Nanobody variants against a Companilactobacillus DUF2922 domain-containing protein

Target, the DUF2922 domain-containing protein: MKKLQLTFKTAKGQKRNLVLNYVSAELDTPTVRKAMDKIVASQLFEKDTVQLYTKVVGAKYVERTETSLFQEDMAV

Starting nanobody, numbered sequentially along the chain: QLQLVESGGGLVQAGGSLRLSCTASGSTDLMGWFRQGPGKEREFVAYILLDVGFIYYADSVKGRFTISRDNAKNTLYLQMNSLKSEDTAVYYCAAHSEDTPYTKVWGKGTRVTVSS

Here is the predicted structure of the unmutated complex.
Amino acid sequence: MKKLQLTFKTAKGQKRNLVLNYVSAELDTPTVRKAMDKIVASQLFEKDTVQLYTKVVGAKYVERTETSLFQEDMAV
Amino acid sequence: QLQLVESGGGLVQAGGSLRLSCTASGSTDLMGWFRQGPGKEREFVAYILLDVGFIYYADSVKGRFTISRDNAKNTLYLQMNSLKSEDTAVYYCAAHSEDTPYTKVWGKGTRVTVSS
Repeated sequence: MKKLQLTFKTAKGQKRNLVLNYVSAELDTPTVRKAMDKIVASQLFEKDTVQLYTKVVGAKYVERTETSLFQEDMAV
Repeated sequence: QLQLVESGGGLVQAGGSLRLSCTASGSTDLMGWFRQGPGKEREFVAYILLDVGFIYYADSVKGRFTISRDNAKNTLYLQMNSLKSEDTAVYYCAAHSEDTPYTKVWGKGTRVTVSS
């Protein structure tokens, strides 16, 4: 399952990720950028008096794939 | 001017359920729920980004709370199940509108009390 990772800068200039698990389809860059701009413009997200999402940095889809090589049967 | 009106708060026993509602008086592009417990800072609960349907939950409520919306009524819902005493808080609806960028709007809040 692909996750959409959005990267922002905080008000203190640190990078911070927002990870979305249930993305219905691969979104194109303009759509994702517009969504991130809305998150920035909302100013709703603050922790310890620091705005978490103040500047758009980037976005990427992240997928973890595991390929099993073997698994021993431990029932016996 | 965007205004938010919450409802649905009340007293409930642990293990019970409540549904909160938030009706917006104007266009929104991002809506969510926050809460502030006694002696705590306001914390994120859940939000939905309306254009793309992104939904995100705080870890503390994942699997117990469900956010949804009714576009026809311009209403956001928070279904709270399996309530715990630590869920006791004033719950705030919050939103942003593209019409007023860099402006956040908060509701008055609705109190939820979970008795043990």

All structures and outcomes here are computed predictions, not experimental measurements.

1. Problem: The variant changes the starting binder's tyrosine 47 to phenylalanine, leucine 49 to glutamine and lysine 104 to glutamine. Tyr47 touches target Phe45, Leu49 meets target Ala35 and Lys38, and Lys104 contacts target Gln43 and Leu44. Is this affinity-enhancing, affinity-reducing or affinity-neutral? Solution: Strongly affinity-enhancing in the prediction, so this variant becomes the reference, the design that later mutations build on. Phe47 adds target Leu18, Gln49 hydrogen-bonds to the Ala35 backbone, and Gln104 keeps lysine's bond to the Gln43 backbone. Dropping the hydroxyl may suit the nonpolar patch facing position 47, but no mutation can be credited alone.

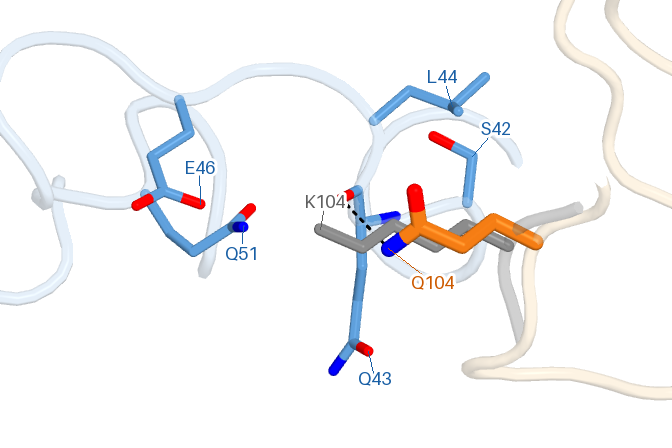
Lysine 104 to glutamine near target Ser42, Gln43 and Leu44, with the old side chain gray, the new one orange and target residues blue. Each close-up shows one of several predicted models, with close polar atoms joined by dashes; the description keeps to bonds found in a majority of the models.

2. Problem: Binder Ile55 grazes target Leu20, while Tyr56 lies along the target strand from Leu18 to Leu20. Is binding lost with isoleucine 55 to leucine and tyrosine 56 to phenylalanine? Solution: Yes, predicted binding declines, and the reference stays. Leu55 remains peripheral, and Phe56 keeps the strand contacts and adds target Leu6. The contacts do not explain the decline.

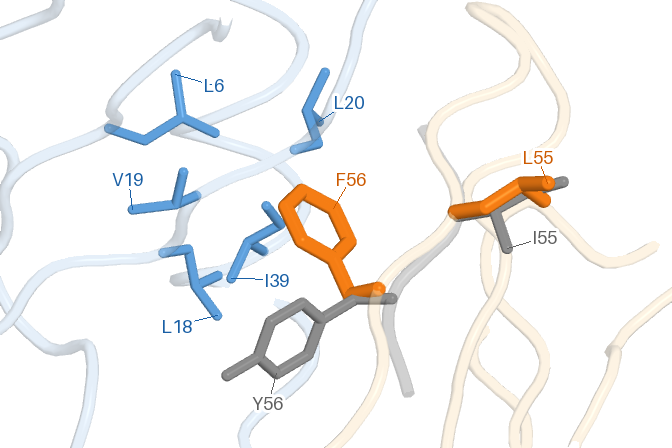
Tyrosine 56 to phenylalanine and isoleucine 55 to leucine, with target Leu6, Leu18, Val19 and Leu20.

3. Problem: Binder Phe54 sits among target Leu4, Leu6, Leu20, Leu27 and Ala35, and Glu98 forms a salt bridge with target Lys38. Do phenylalanine 54 to leucine and glutamate 98 to serine improve binding, or are they a liability? Solution: They are a severe predicted liability and are dropped. No reliable complex emerges. An underfilled hydrophobic pocket, a missing charge pair or both could be responsible.

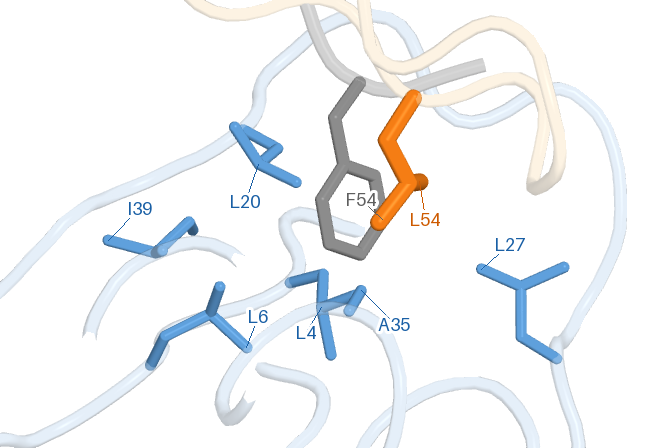
Phenylalanine 54 to leucine, with target Leu4, Leu6, Leu20, Leu27 and Ala35.

4. Problem: Binder Gln49 rests on Ala35 in the target helix and hydrogen-bonds to its backbone. What does glutamine 49 to isoleucine do to the interaction? Solution: It loosens the modelled interaction, so the reference stands. Ile49 reaches target Ile39 but cannot make the hydrogen bond, and binder Val52 loses Ala35. The added nonpolar contact may not repay those losses.

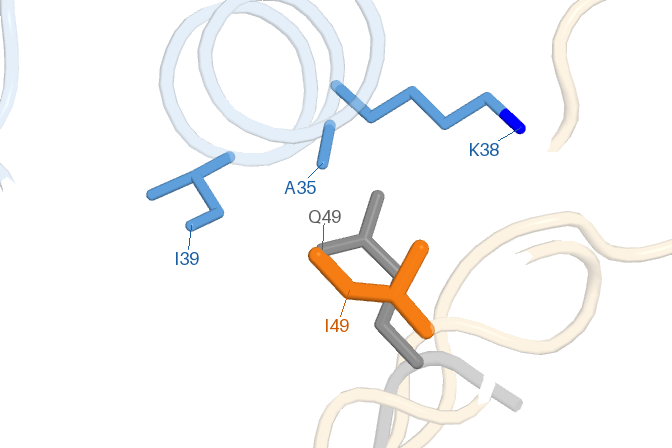
Glutamine 49 to isoleucine, with target Ala35, Lys38 and Ile39.

5. Problem: Tyr102, in the binder's CDR3 loop, covers target Val40, Ala41 and Gln43 and shares a backbone hydrogen bond with Ala41. Any binding penalty from tyrosine 102 to asparagine? Solution: Yes, a predicted penalty, and tyrosine stays. Asn102 only brushes Ala41 and Gln43, without the backbone bond. The ring probably helps hold this stretch of main chain against the helix end.

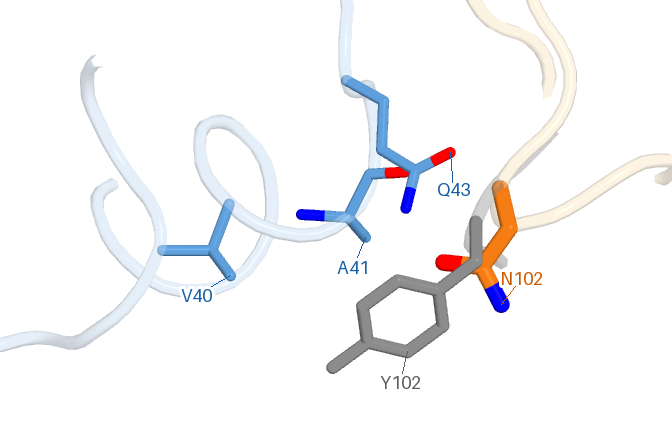
Tyrosine 102 to asparagine, with target Val40, Ala41 and Gln43.

6. Problem: Binder Phe47 contacts target Leu18 and Phe45, Thr103 skims target Ala41 and Ser42, and Gln104 bonds to the target's Gln43 backbone and touches Leu44. How should phenylalanine 47 to tryptophan, threonine 103 to methionine and glutamine 104 to leucine together be categorised? Solution: As strongly affinity-reducing in the prediction, so none is kept. The binder cannot be placed with confidence. Tryptophan adds bulk and leucine's side chain cannot hydrogen-bond, but the three effects cannot be separated here.

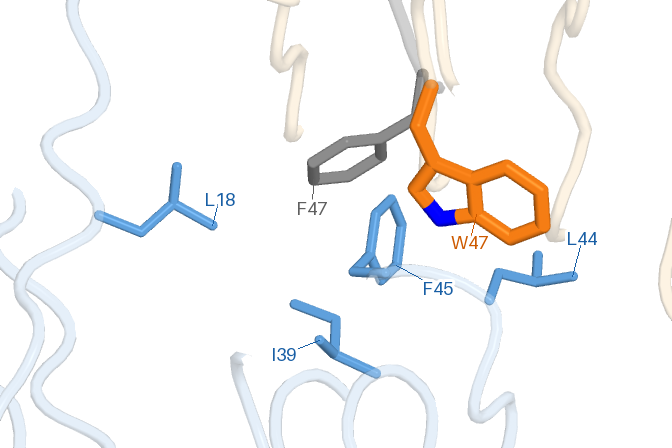
Phenylalanine 47 to tryptophan, with target Leu18, Ile39, Leu44 and Phe45.

7. Problem: Asp29, in the binder's CDR1, lies against Lys38 on the target helix. Is binding lost with aspartate 29 to tyrosine? Solution: Yes, predicted binding declines sharply, and aspartate stays. There is no dependable structure to inspect, but a small acid plausibly suits the positively charged lysine better than a bulky neutral ring.

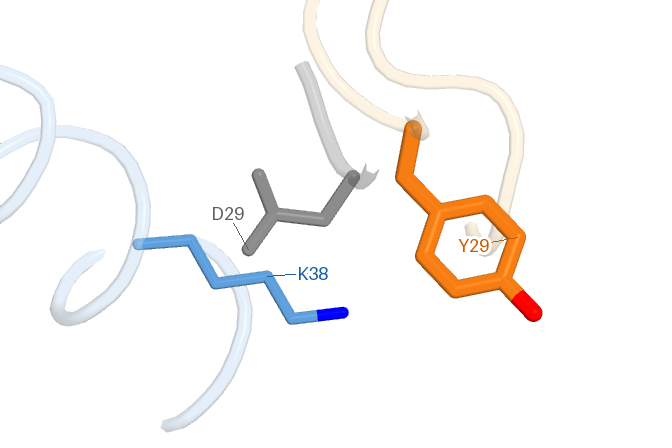
Aspartate 29 to tyrosine, with target Lys38.

8. Problem: Binder Gln104 meets the loop after the target helix, bonding to the Gln43 backbone and touching Leu44. Does glutamine 104 to asparagine improve binding, or is it a liability? Solution: It improves predicted binding, making this the new reference. Asn104 keeps both contacts and adds a hydrogen bond to the backbone of target Ser42. Being one methylene shorter, it seems to position its amide better against the main chain.

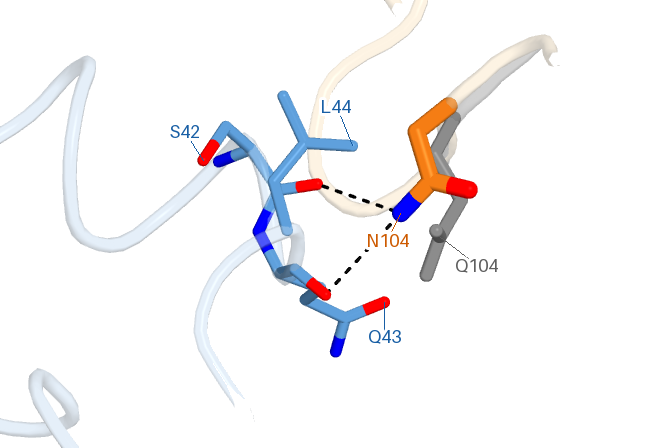
Glutamine 104 to asparagine, with target Ser42, Gln43 and Leu44.

9. Problem: Binder Phe47 sits against target Leu18 and Phe45. What does phenylalanine 47 to tryptophan do to the interaction on its own? Solution: It greatly loosens the predicted interaction and is set aside. Trp47 keeps Phe45 but trades Leu18 for target Leu44. Binder Leu30 loses target Ile39 and Phe45, and binder Asp29 loses target Lys38, suggesting that the larger ring displaces CDR1.

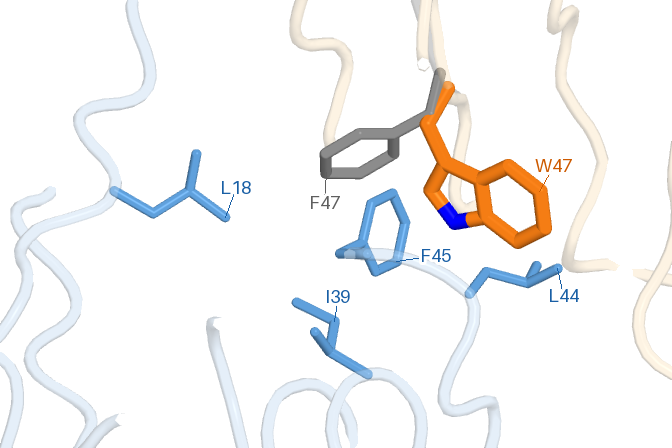
Phenylalanine 47 to tryptophan, beside target Leu18, Ile39, Leu44 and Phe45.

10. Problem: Pro101, in the binder's CDR3, makes only glancing contact with target Ala41. Any binding penalty from proline 101 to tryptophan? Solution: Yes, a large computed penalty, so proline stays. Trp101 finds no consistent partner, and neighbouring Tyr102 loses its backbone bond to Ala41 and its contact with target Gln43. Proline's rigid ring may shape the loop for its neighbour.

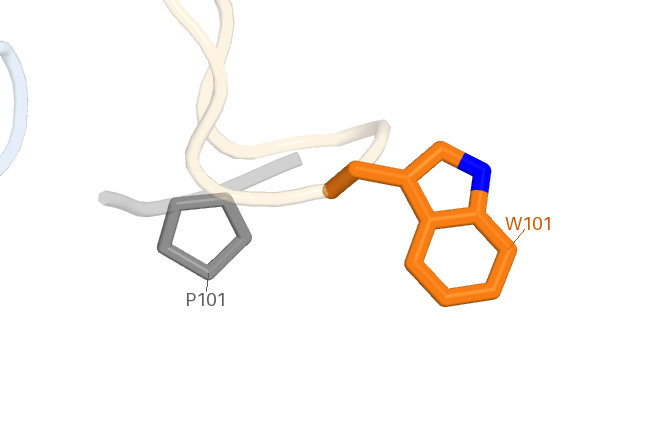
Proline 101 to tryptophan, with the old binder laid onto the new pose and no target residue close enough to draw.

11. Problem: Binder Leu30 touches target Ile39 and Phe45, Phe54 occupies the target's leucine-rich pocket, and Tyr102 meets target Ala41 and Gln43. Is combining leucine 30 to tyrosine, phenylalanine 54 to tryptophan and tyrosine 102 to leucine affinity-enhancing, affinity-reducing or affinity-neutral? Solution: Affinity-reducing, as modelled, and the reference is unchanged. Tyr30 shifts to target Ser42 and Leu44, Trp54 gains target Val32 and Met36 but loses Val23, and Leu102 lacks the backbone bond to Ala41. The losses may outweigh the new pocket contacts, though no single cause is isolated.

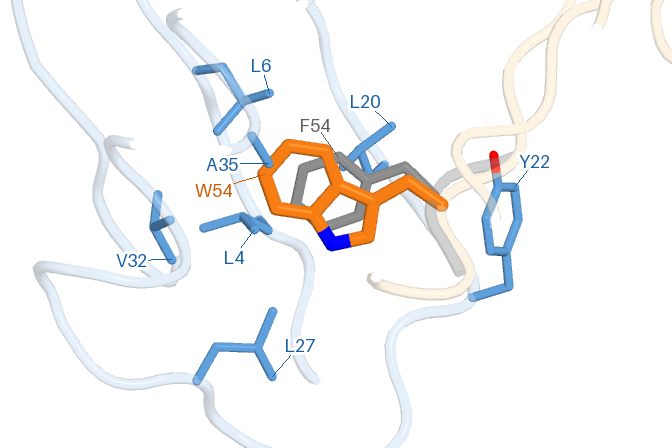
Phenylalanine 54 to tryptophan, with target Leu4, Leu6, Leu20, Leu27, Val32 and Ala35.

12. Problem: Binder Leu30 contacts target Ile39 and Phe45, Val52 touches target Ala35, and Tyr102 lies on target Ala41 and Gln43. Is binding lost with leucine 30 to glutamate, valine 52 to alanine and tyrosine 102 to phenylalanine? Solution: Yes, expected binding declines steeply, and all three are discarded. No trustworthy arrangement is found. Burying glutamate's charge against nonpolar residues is one plausible cause, but the other mutations may contribute.

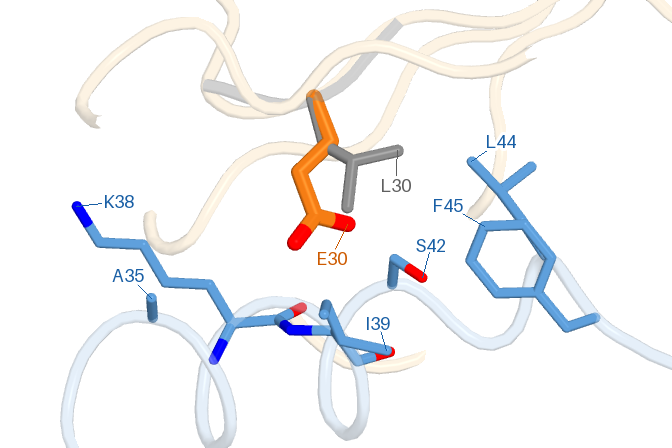
Leucine 30 to glutamate, with the variant laid onto the earlier design's pose near target Lys38, Ile39, Leu44 and Phe45.

13. Problem: Along the target helix, binder Gln49 bonds to Ala35, and binder His96 touches Ala41 and Ser42. Do glutamine 49 to valine and histidine 96 to tyrosine improve binding, or are they a liability? Solution: They improve predicted binding, and both enter the reference. Val49 gives up the hydrogen bond but touches target Ala35 and Ile39, while Tyr96 keeps histidine's partners and adds target Lys38. Binder Asp29 now forms a salt bridge with Lys38, and binder Phe47 and Ala94 gain target Ile39 and Leu44, respectively. Fuller coverage of the helix may explain the gain, which belongs to the pair.

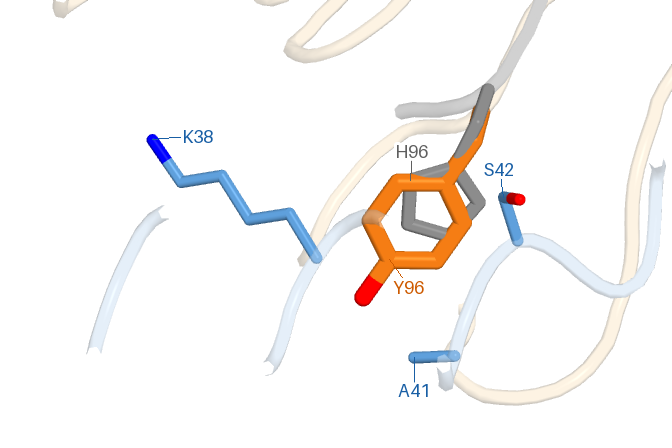
Histidine 96 to tyrosine, with target Lys38, Ala41 and Ser42.

14. Problem: Binder Glu98 now only skirts target Lys34 and Lys38, while Asn104 bonds to the target backbone at Ser42 and Gln43. What do glutamate 98 to tryptophan and asparagine 104 to tyrosine do to the interaction? Solution: They greatly loosen the computed interaction, and neither is kept. Trp98 reaches target Asp37, Lys38 and Ala41, but Tyr104 lies on target Gln43 and Leu44 without hydrogen bonds. Binder Tyr102 also loses its bond to Ala41. Extra aromatic contact apparently cannot replace these bonds.

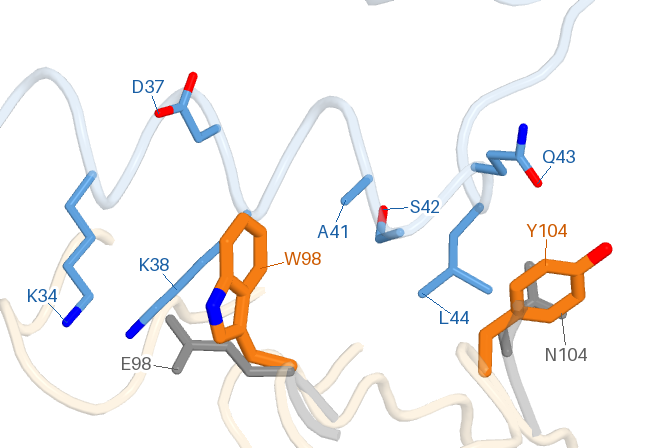
Asparagine 104 to tyrosine and glutamate 98 to tryptophan, with target Asp37, Lys38, Ala41, Ser42, Gln43 and Leu44.

15. Problem: Binder Phe47 touches target Leu18, Ile39 and Phe45, and Asn104 holds the target backbone at Ser42 and Gln43. Any binding penalty from phenylalanine 47 to tyrosine with asparagine 104 to arginine? Solution: Yes, a heavy predicted penalty, so the reference stands. Tyr47 retains only Phe45. Arg104 hydrogen-bonds to Gln43, but asparagine's backbone bonds disappear, as does that of binder Tyr102. A hydroxyl in a nonpolar patch and an overlong side chain could each contribute.

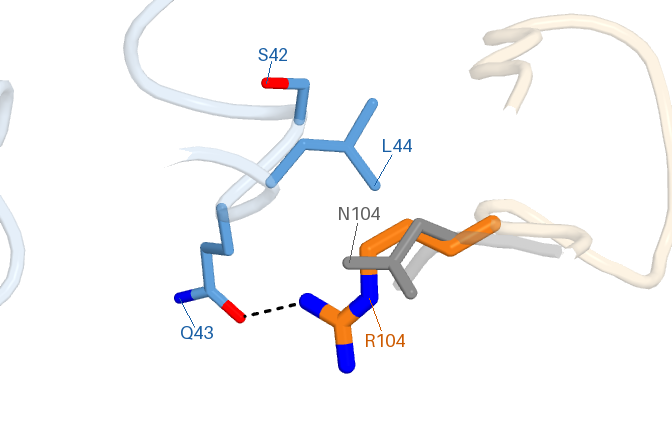
Asparagine 104 to arginine, with target Ser42, Gln43 and Leu44.

16. Problem: Tyr96, early in the binder's CDR3, lies across target Lys38, Ala41 and Ser42. Is tyrosine 96 to proline affinity-enhancing, affinity-reducing or affinity-neutral? Solution: It is predicted to be strongly affinity-reducing, and tyrosine stays. The binder's placement becomes uncertain. Proline removes the aromatic surface and restricts the backbone, which may distort the loop.

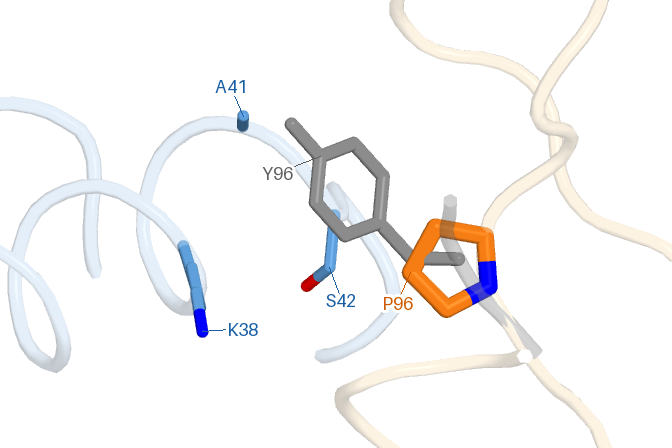
Tyrosine 96 to proline, with target Lys38, Ala41 and Ser42.

17. Problem: Binder Asn104 touches target Leu44 and bonds to the backbone of target Ser42 and Gln43. Is binding lost with asparagine 104 to aspartate? Solution: Yes, predicted binding declines sharply, and asparagine stays. Asp104 keeps only Leu44, and binder Tyr102 loses its hold on target Ala41 and Gln43. Aspartate is similar in size but charged and lacks the amide donor, so it probably pairs poorly with backbone carbonyls.

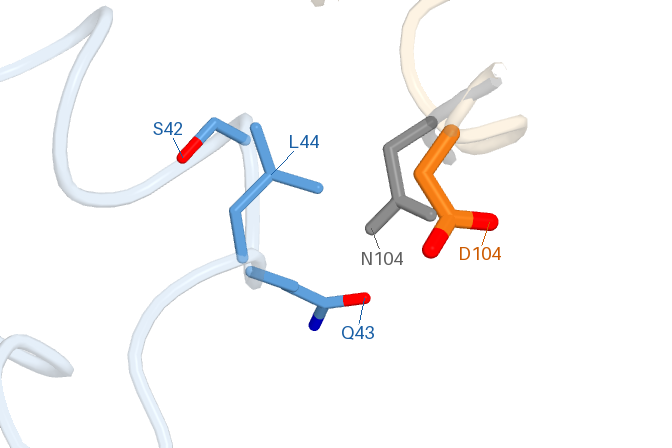
Asparagine 104 to aspartate, with target Ser42, Gln43 and Leu44.

The best design overall is variant 13: QLQLVESGGGLVQAGGSLRLSCTASGSTDLMGWFRQGPGKEREFVAFIVLDVGFIYYADSVKGRFTISRDNAKNTLYLQMNSLKSEDTAVYYCAAYSEDTPYTNVWGKGTRVTVSS

It differs from the start by tyrosine 47 to phenylalanine, leucine 49 to valine, histidine 96 to tyrosine and lysine 104 to asparagine. Its predicted binding is far better, and its interface is modelled with confidence.

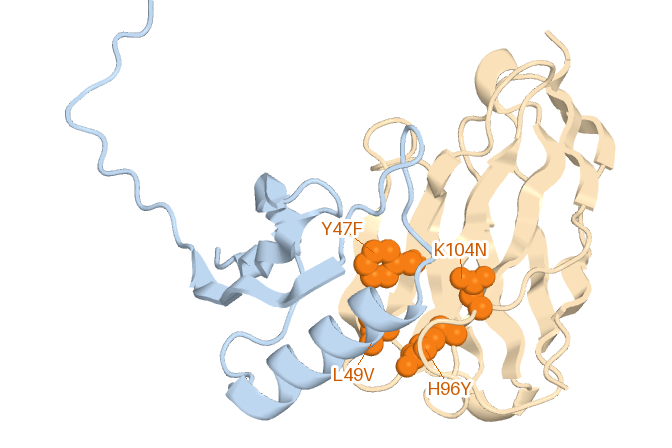
The final complex, with the target pale blue, the binder pale orange and the side chains that differ from the start as orange spheres.

Against this target, the predictions favor well-fitted nonpolar side chains on the hydrophobic face. Binder Phe54 fills the leucine-rich pocket, with Tyr56 on the adjacent strand, while binder Leu30 and Phe47 cover target Ile39 and Phe45. Along the helix, they favor binder Val49 and Tyr96 as a pair, and an acid at binder position 29, which joins Asp51 in pairing with target Lys38. At the helix end, they favor hydrogen bonds to the target backbone, from the short neutral amide of binder Asn104 and from the main chain of Tyr102, probably supported by Pro101.

The predictions disfavor tryptophan at binder positions 47 and 101, tyrosine at 29, isoleucine at 49, proline at 96, asparagine at 102 and aspartate at 104. Leucine, tyrosine and arginine at 104 also fare poorly, though they are seen only alongside other mutations. Added bulk is best avoided wherever it costs the backbone bonds to target Ala41, Ser42 and Gln43.